Designing a minibinder against a DUF5753 domain-containing protein

The target, a DUF5753 domain-containing protein from Actinomycetes: MGFNVTCTPGRDAAAGMVHITEELPALVVYLDPVNVAIQIPPQPGGAASLARFCRELARESLKLAEYLLGHDDGRHALGGQPDEQPAGSPDRQQQ

The 64-residue starting binder: DYSYIVGLSEEELEKRYEESIARFERMIAEFEASDDSEATRRPKKILEFALMVAKDQLAALRAQ

Predicted structure:
């Protein structure tokens, strides 16, 4: 049994690393209105497990951010299409 | 409960939470004294939630 959460973060959503105590670092994620604190699992190897997860989260979050900004830049190639027409839109074929 | 994983007695861990609560309250007050509400808005939200987490965990520790 577990929880499933689907959240559309509010305008004030924020994230940051804090030390809940000197010994207990956490990643705090304020999703507005959902709040999540991600802390070290309380079993042996928990710090390493959290570190592995944090590296994966950072990688995938960056991919999402880049994808979203790319969609904004290409915003409505469908709708307008004027100057970068598929006939070799130069900005698209740039490597 | 983290007392055994961090190697602290429950009393020692309780003190750590109290110290952190005081620290977070000071940091929040410093942001509130700032004259740049836009630059401080998100950092302050992070600290406010961290404060809530510390208070909740202290309360849970005391209820054991």
């Amino acid at each position: 049994m577990g929880f499933n959460v689907t959240c559309t973060p509010g305008r004030d959503a924020a994230a940051g690393m804090v030390h809940i105590t000197e010994e207990l670092p956490a990643l705090v994620v304020y999703l507005d209105p959902v709040n999540v604190a991600i802390q070290i699992p309380p079993q042996p190897g928990g710090a390493a497990s959290l570190a592995r997860f944090c590296r994966e989260l950072a990688r995938e979050s960056l991919k999402l951010a880049e994808y979203l900004l790319g969609h904004d830049d290409g915003r409505h190639a469908l709708g307008g299409q004027p100057d970068e027409q598929p006939a070799g839109s130069p900005d698209r074929q740039q490597q | 409960d983290y007392s055994y994983i961090v190697g602290l007695s429950e009393e020692e861990l309780e003190k750590r939470y109290e110290e952190s609560i005081a620290r977070f309250e000071r940091m929040i007050a410093e942001f509130e004294a700032s004259d740049d509400s836009e630059a401080t808005r998100r950092p302050k939200k992070i600290l406010e939630f961290a404060l809530m987490v510390a208070k909740d965990q202290l309360a849970a520790l005391r209820a054991q």

The site spans target strands, including A14 to G16, V18 to T21, L24, V28, Y30 and N35 to A37, and loops, including R11 to A13, E23 and Q39 to Q43. The binder meets it with an N-terminal loop and two helices. Nothing here is measured: every structure and every effect on binding is a model's prediction. Each round edits the running best and is compared with it.

Binder A50, in helix 2, rests against target V18. Is A50L a predicted upgrade or downgrade for binding? A downgrade. Leucine still touches V18, but binder R23 and R42 lose hydrogen bonds to the backbone of target H19 and R11. The extra bulk probably shifts the binder out of place.

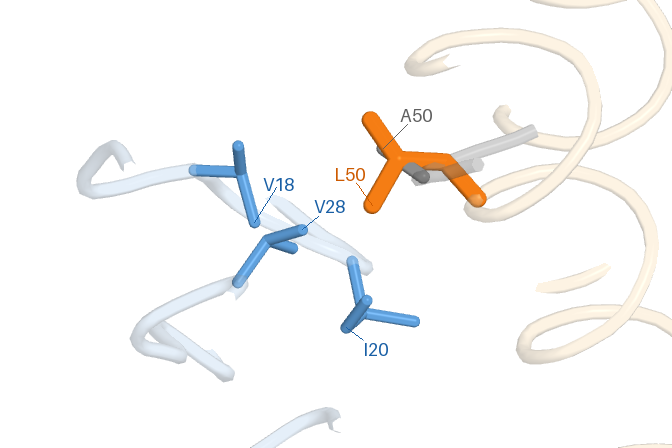
A50L is shown with target V18, I20 and V28, with the old side chain gray, the new one orange and target residues blue. In every panel, a dashed line is a polar contact in that particular model; the description keeps to bonds found in a majority of the models.

Binder Q57, late in helix 2, hydrogen-bonds to target Q39. Should Q57D be expected to gain binding? Yes, a gain is predicted, and D57 is carried forward. The bond to Q39 remains. A shorter, charged acceptor may hold it better, though the contacts alone do not explain the gain.

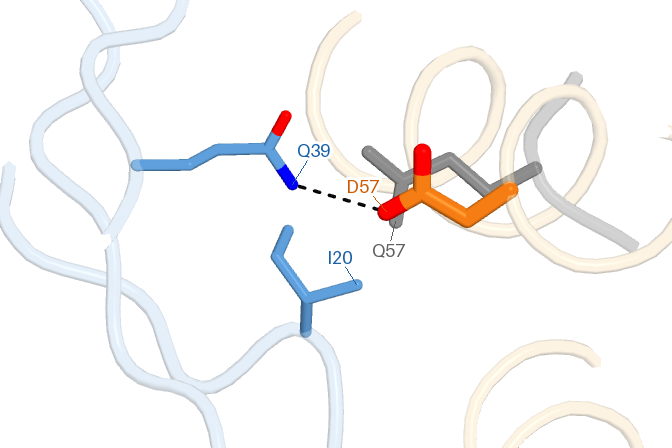
Q57D is shown with target I20 and Q39.

Binder I5 touches target P42 and Q43, V53 touches target I20, D57 bonds to target Q39, and F31 has no lasting contact. Do I5L, F31L, V53I and D57M together sacrifice predicted binding strength? Yes, they do. I53 additionally reaches target A37, but L5 only grazes the target and M57 gives up the hydrogen bond. Either loss could contribute.

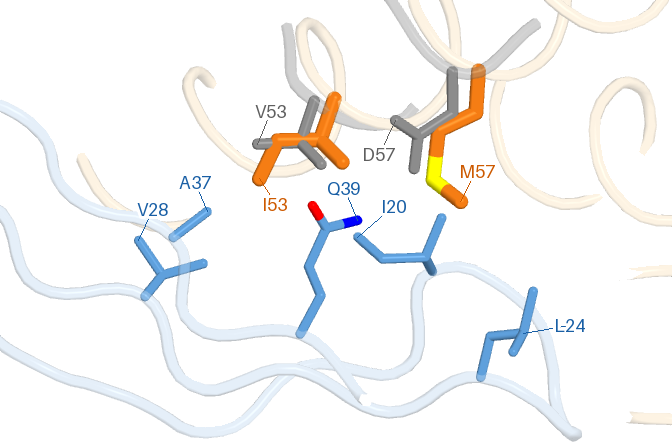
V53I and D57M are shown with target I20, L24, V28, A37 and Q39.

Binder D1 brushes target P42, S20 bonds to the target I20 backbone, I46 lies against target A14, A15 and V28, and D57 bonds to target Q39. Is combining D1I, S20R, I46L and D57A likely to harm binding? Yes, the predicted harm is large. I1 settles against P42, but both hydrogen bonds disappear and L46 loses V28. Binder R23 and F24 also lose their target contacts, suggesting that helix 1 is displaced, though no single edit can be blamed.

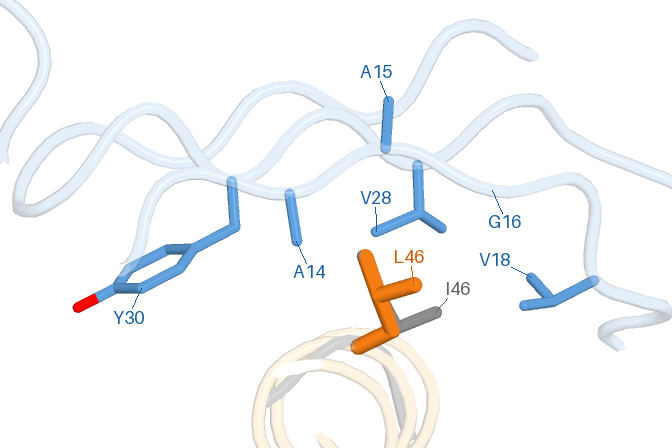
I46L is shown with target A14, A15, G16, V18, V28 and Y30.

Binder A50 still faces target V18. Is A50S an upgrade or a downgrade in modelled binding? Neither; it is a sideways move, and alanine stays. Serine keeps the V18 contact. Since leucine fares worse, small size seems to matter more here than hydrophobicity.

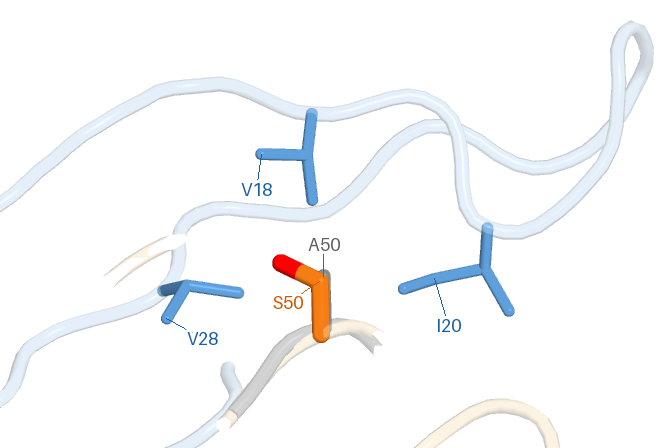
A50S is shown with target V18, I20 and V28.

Binder E30, in helix 1, makes no consistent target contact. Should E30D count as a gain-of-binding variant? No, it is predicted to be neutral and is not kept. Aspartate preserves the charge and likewise stays clear of the target.

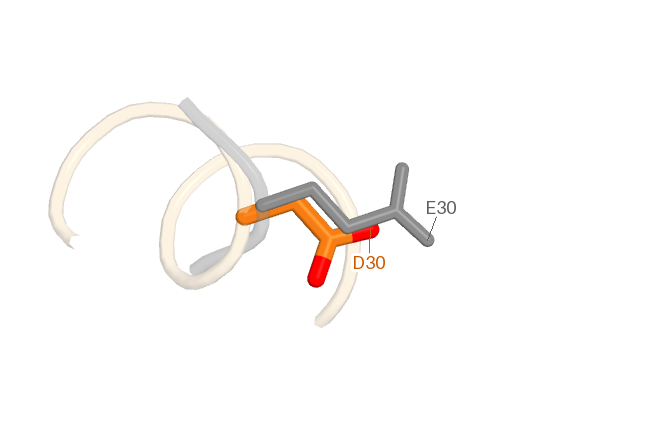
E30D is shown, with no target residue near enough to draw.

Binder Y2 touches target L24, I40 and P42 and bonds to the I40 backbone. Binder I5 touches target P42 and Q43, V6 touches target E23 and L24, and E11 has no lasting contact. Do Y2R, I5V, V6T and E11A sacrifice computed binding strength? No, it is about preserved, and the running best stands. R2 keeps the backbone bond and adds a bond to Q39, while V5 reaches L24, I40 and P42, and T6 retains valine's partners. These contacts may offset the lost aromatic packing.

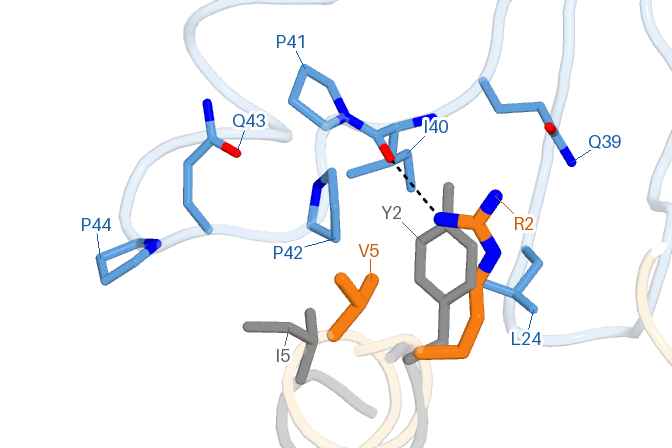
Y2R and I5V are shown with target L24 and Q39 through P44.

Binder I46, in helix 2, sits against target A14, A15 and V28. Is I46V likely to harm binding? No, the prediction is neutral, and isoleucine stays. Valine keeps the same partners, perhaps because it shares the beta-branched shape that leucine lacks.

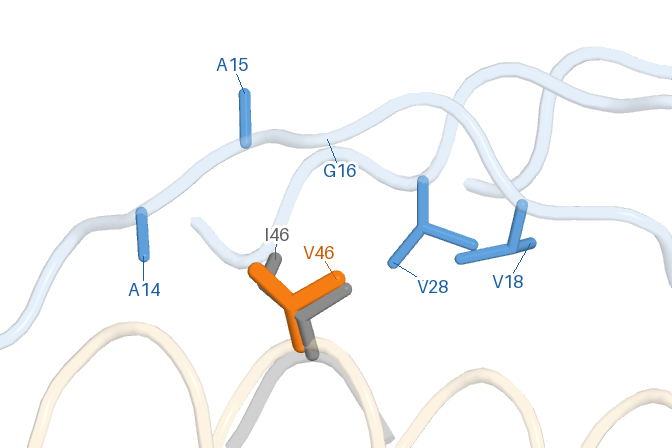
I46V is shown with target A14, A15, G16, V18 and V28.

Binder V6 touches target E23 and L24, L13 grazes target T21 and L24, F49 covers target V28 and N35 to A37, and A50 meets target V18. Are V6K, L13K, F49S and A50F together a predicted upgrade or downgrade? A large downgrade. The binder can no longer be placed reliably, so its contacts are unknown. Removing the ring at 49 and crowding position 50 are plausible causes, but neither is isolated.

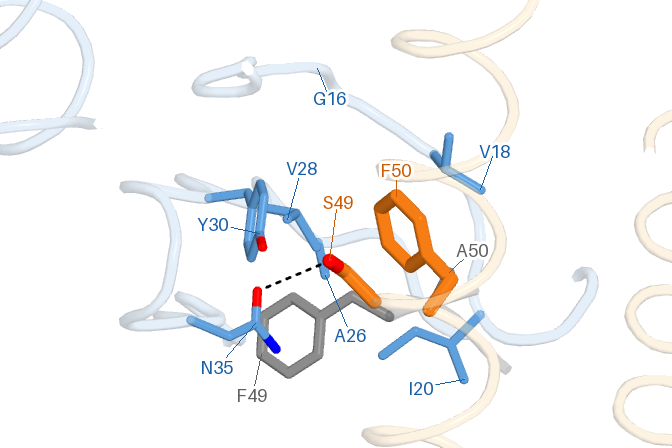
F49S and A50F are shown with target G16, V18, I20, A26, V28, Y30 and N35.

Binder R16 touches target T21 and forms a salt bridge with target E23. Binder F24 contacts target I20, A54 skims it, and A50 meets target V18. Should R16K, F24W, A50E and A54V be expected to gain binding? No, they bring a large predicted loss. The model finds no trustworthy binding arrangement. Three side chains grow beside a hydrophobic patch, one becoming charged, so crowding and buried charge are possible explanations.

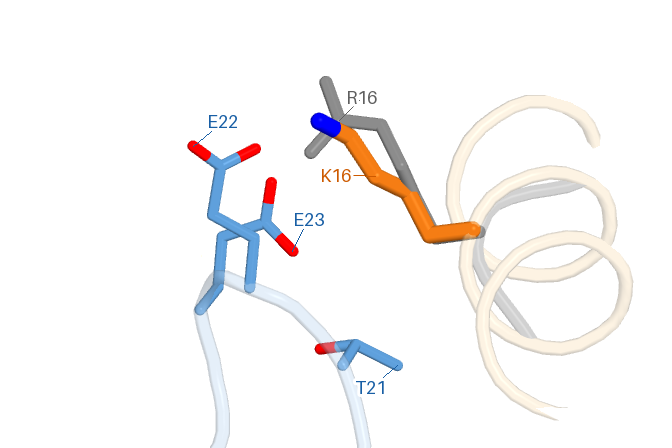
R16K, laid onto the earlier design's pose, is shown with target T21, E22 and E23.

Binder R42, in helix 2, bonds to the backbone of target R11 and A13 and touches target A14. Does R42W sacrifice predicted binding strength? Yes, strength drops. Tryptophan lies against target V18 instead, and those hydrogen bonds vanish. Arginine's long reach and multiple donors probably suit this exposed backbone better.

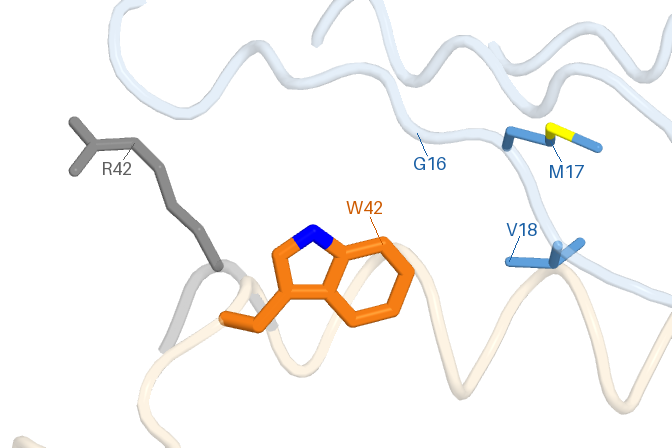
R42W is shown with target G16, M17 and V18, the old binder laid onto the new pose.

Binder Y4 has no lasting contact, V6 touches target E23 and L24, S20 bonds to the target I20 backbone, and M52 brushes target N35. Are Y4P, V6T, S20G and M52T likely to harm binding? No, they are predicted to help, and all four are carried forward. T6 keeps valine's partners, while P4 and T52 stay off the target. G20 gives up the hydrogen bond, but binder F24 gains target V18 and binder R16 regains packing against E23. Glycine may let helix 1 sit closer and proline may stiffen the loop, though the credit belongs to the group.

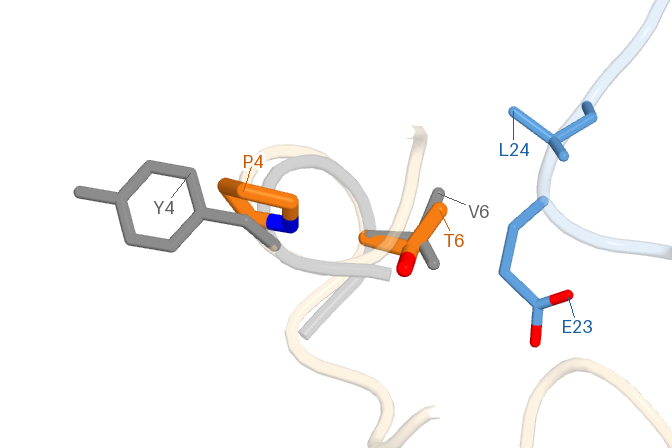
V6T and Y4P are shown with target E23 and L24.

Binder S9, in the loop before helix 1, has no persistent target contact. Is S9L an upgrade or a downgrade for predicted binding? A downgrade. Leucine makes no contact either, yet binder Y2 loses target L24 and I40, including the backbone bond, while binder I5 moves onto them. Serine may cap the helix and so help position the loop.

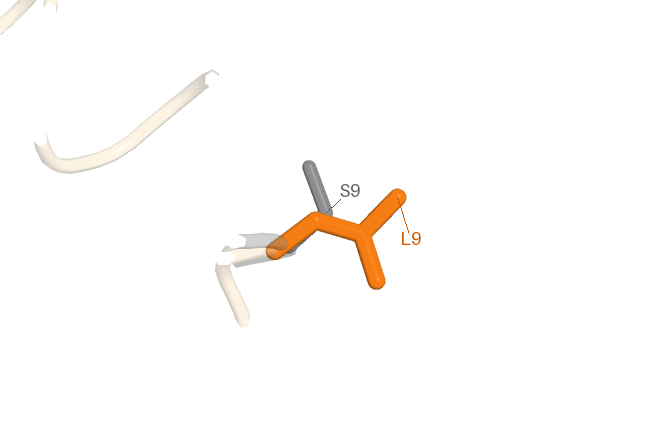
S9L is shown, with no target residue within drawing range.

Binder Y2 holds target L24, I40 and P42, Y17 touches target I20 and T21, and A50 meets target V18. Binder R42 bonds to the target R11 backbone and touches target D12 and A14. Should Y2N, Y17F, R42A and A50L be expected to gain binding? No, modelled binding falls sharply. F17 adds target L24 and L50 adds target V28, but N2 disengages, A42 only skims D12, and binder I46 leaves target A14 and A15. Weakening both ends of the interface probably compounds the cost of A50L, which is unfavorable alone.

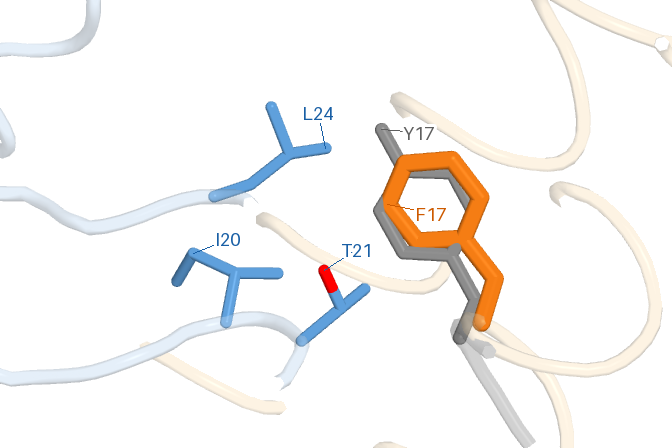
Y17F is shown with target I20, T21 and L24.

Binder D56, in helix 2, has no regular target partner. Does D56Q sacrifice computed binding strength? No, strength is about the same, and the edit is not kept. Glutamine also makes no lasting contact, so this charge seems unimportant.

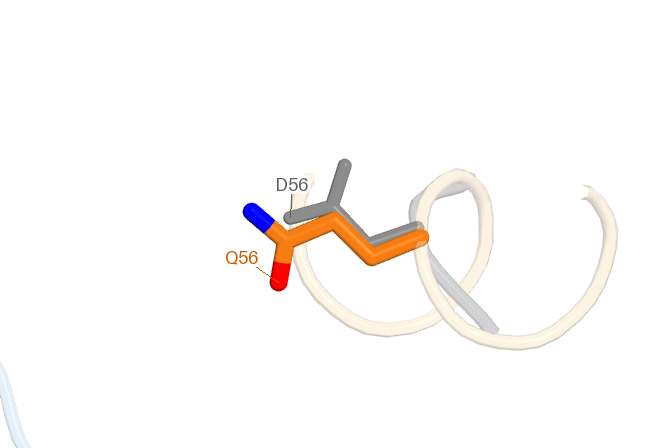
D56Q is shown, with no target residue close enough to include.

Binder I5 touches target P42, R16 pairs with target E23, R42 bonds to the target R11 backbone, and F49 covers target V28 and N35 to A37. Are I5Y, R16P, R42T and F49I likely to harm binding? Yes, harm is predicted. Y5 bonds to target T21, but binder Y2 loses its backbone bond. P16 forfeits the salt bridge and may distort helix 1, T42 loses contact, and I49 trades V36 and A37 for target Y30. These losses probably outweigh the new contacts.

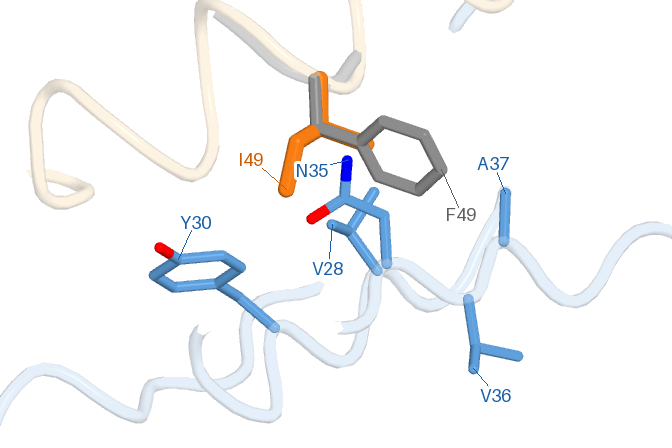
F49I is shown with target V28, Y30, N35, V36 and A37.

The overall best comes from round 12 and carries Y4P, V6T, S20G, M52T and Q57D. It is predicted to bind far better than the start, with a confidently modelled interface.

Its sequence: DYSPITGLSEEELEKRYEEGIARFERMIAEFEASDDSEATRRPKKILEFALTVAKDDLAALRAQ

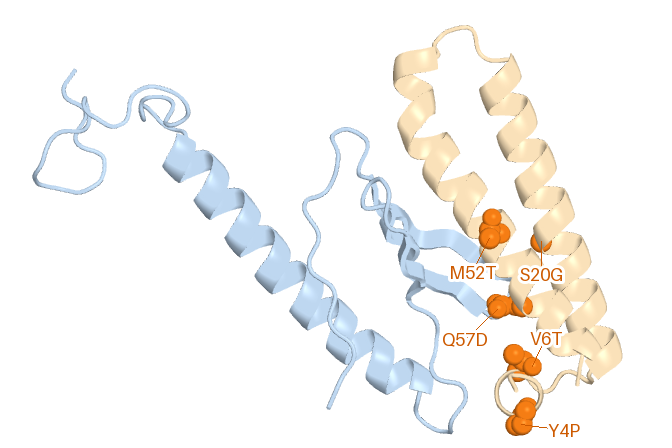
The final complex has the target in pale blue, the binder in pale orange and the changed side chains as orange spheres.

The predictions favor a hydrophobic center: binder Y17, F24 and V53 around target I20, isoleucine or valine at 46 against target A14, A15 and V28, and F49 over target V28 and N35 to A37. Binder position 50, facing target V18, does best small. Around this center they favor arginine at 42 for the target R11 backbone and aspartate at 57 for target Q39. The best design also retains salt bridges from binder R16 and R41 to target E23 and D12, and a bond from binder R23 to the target H19 backbone. In the binder's loop, tyrosine at 2 holds the target I40 backbone, as does arginine in one combination, and serine is preferred to leucine at 9. The predictions argue against bulk at 50 and replacing R42. Less certainly, since these changes come only in groups, they disfavor a large residue at 20, a nonpolar one at 57 and losing the ring at 49.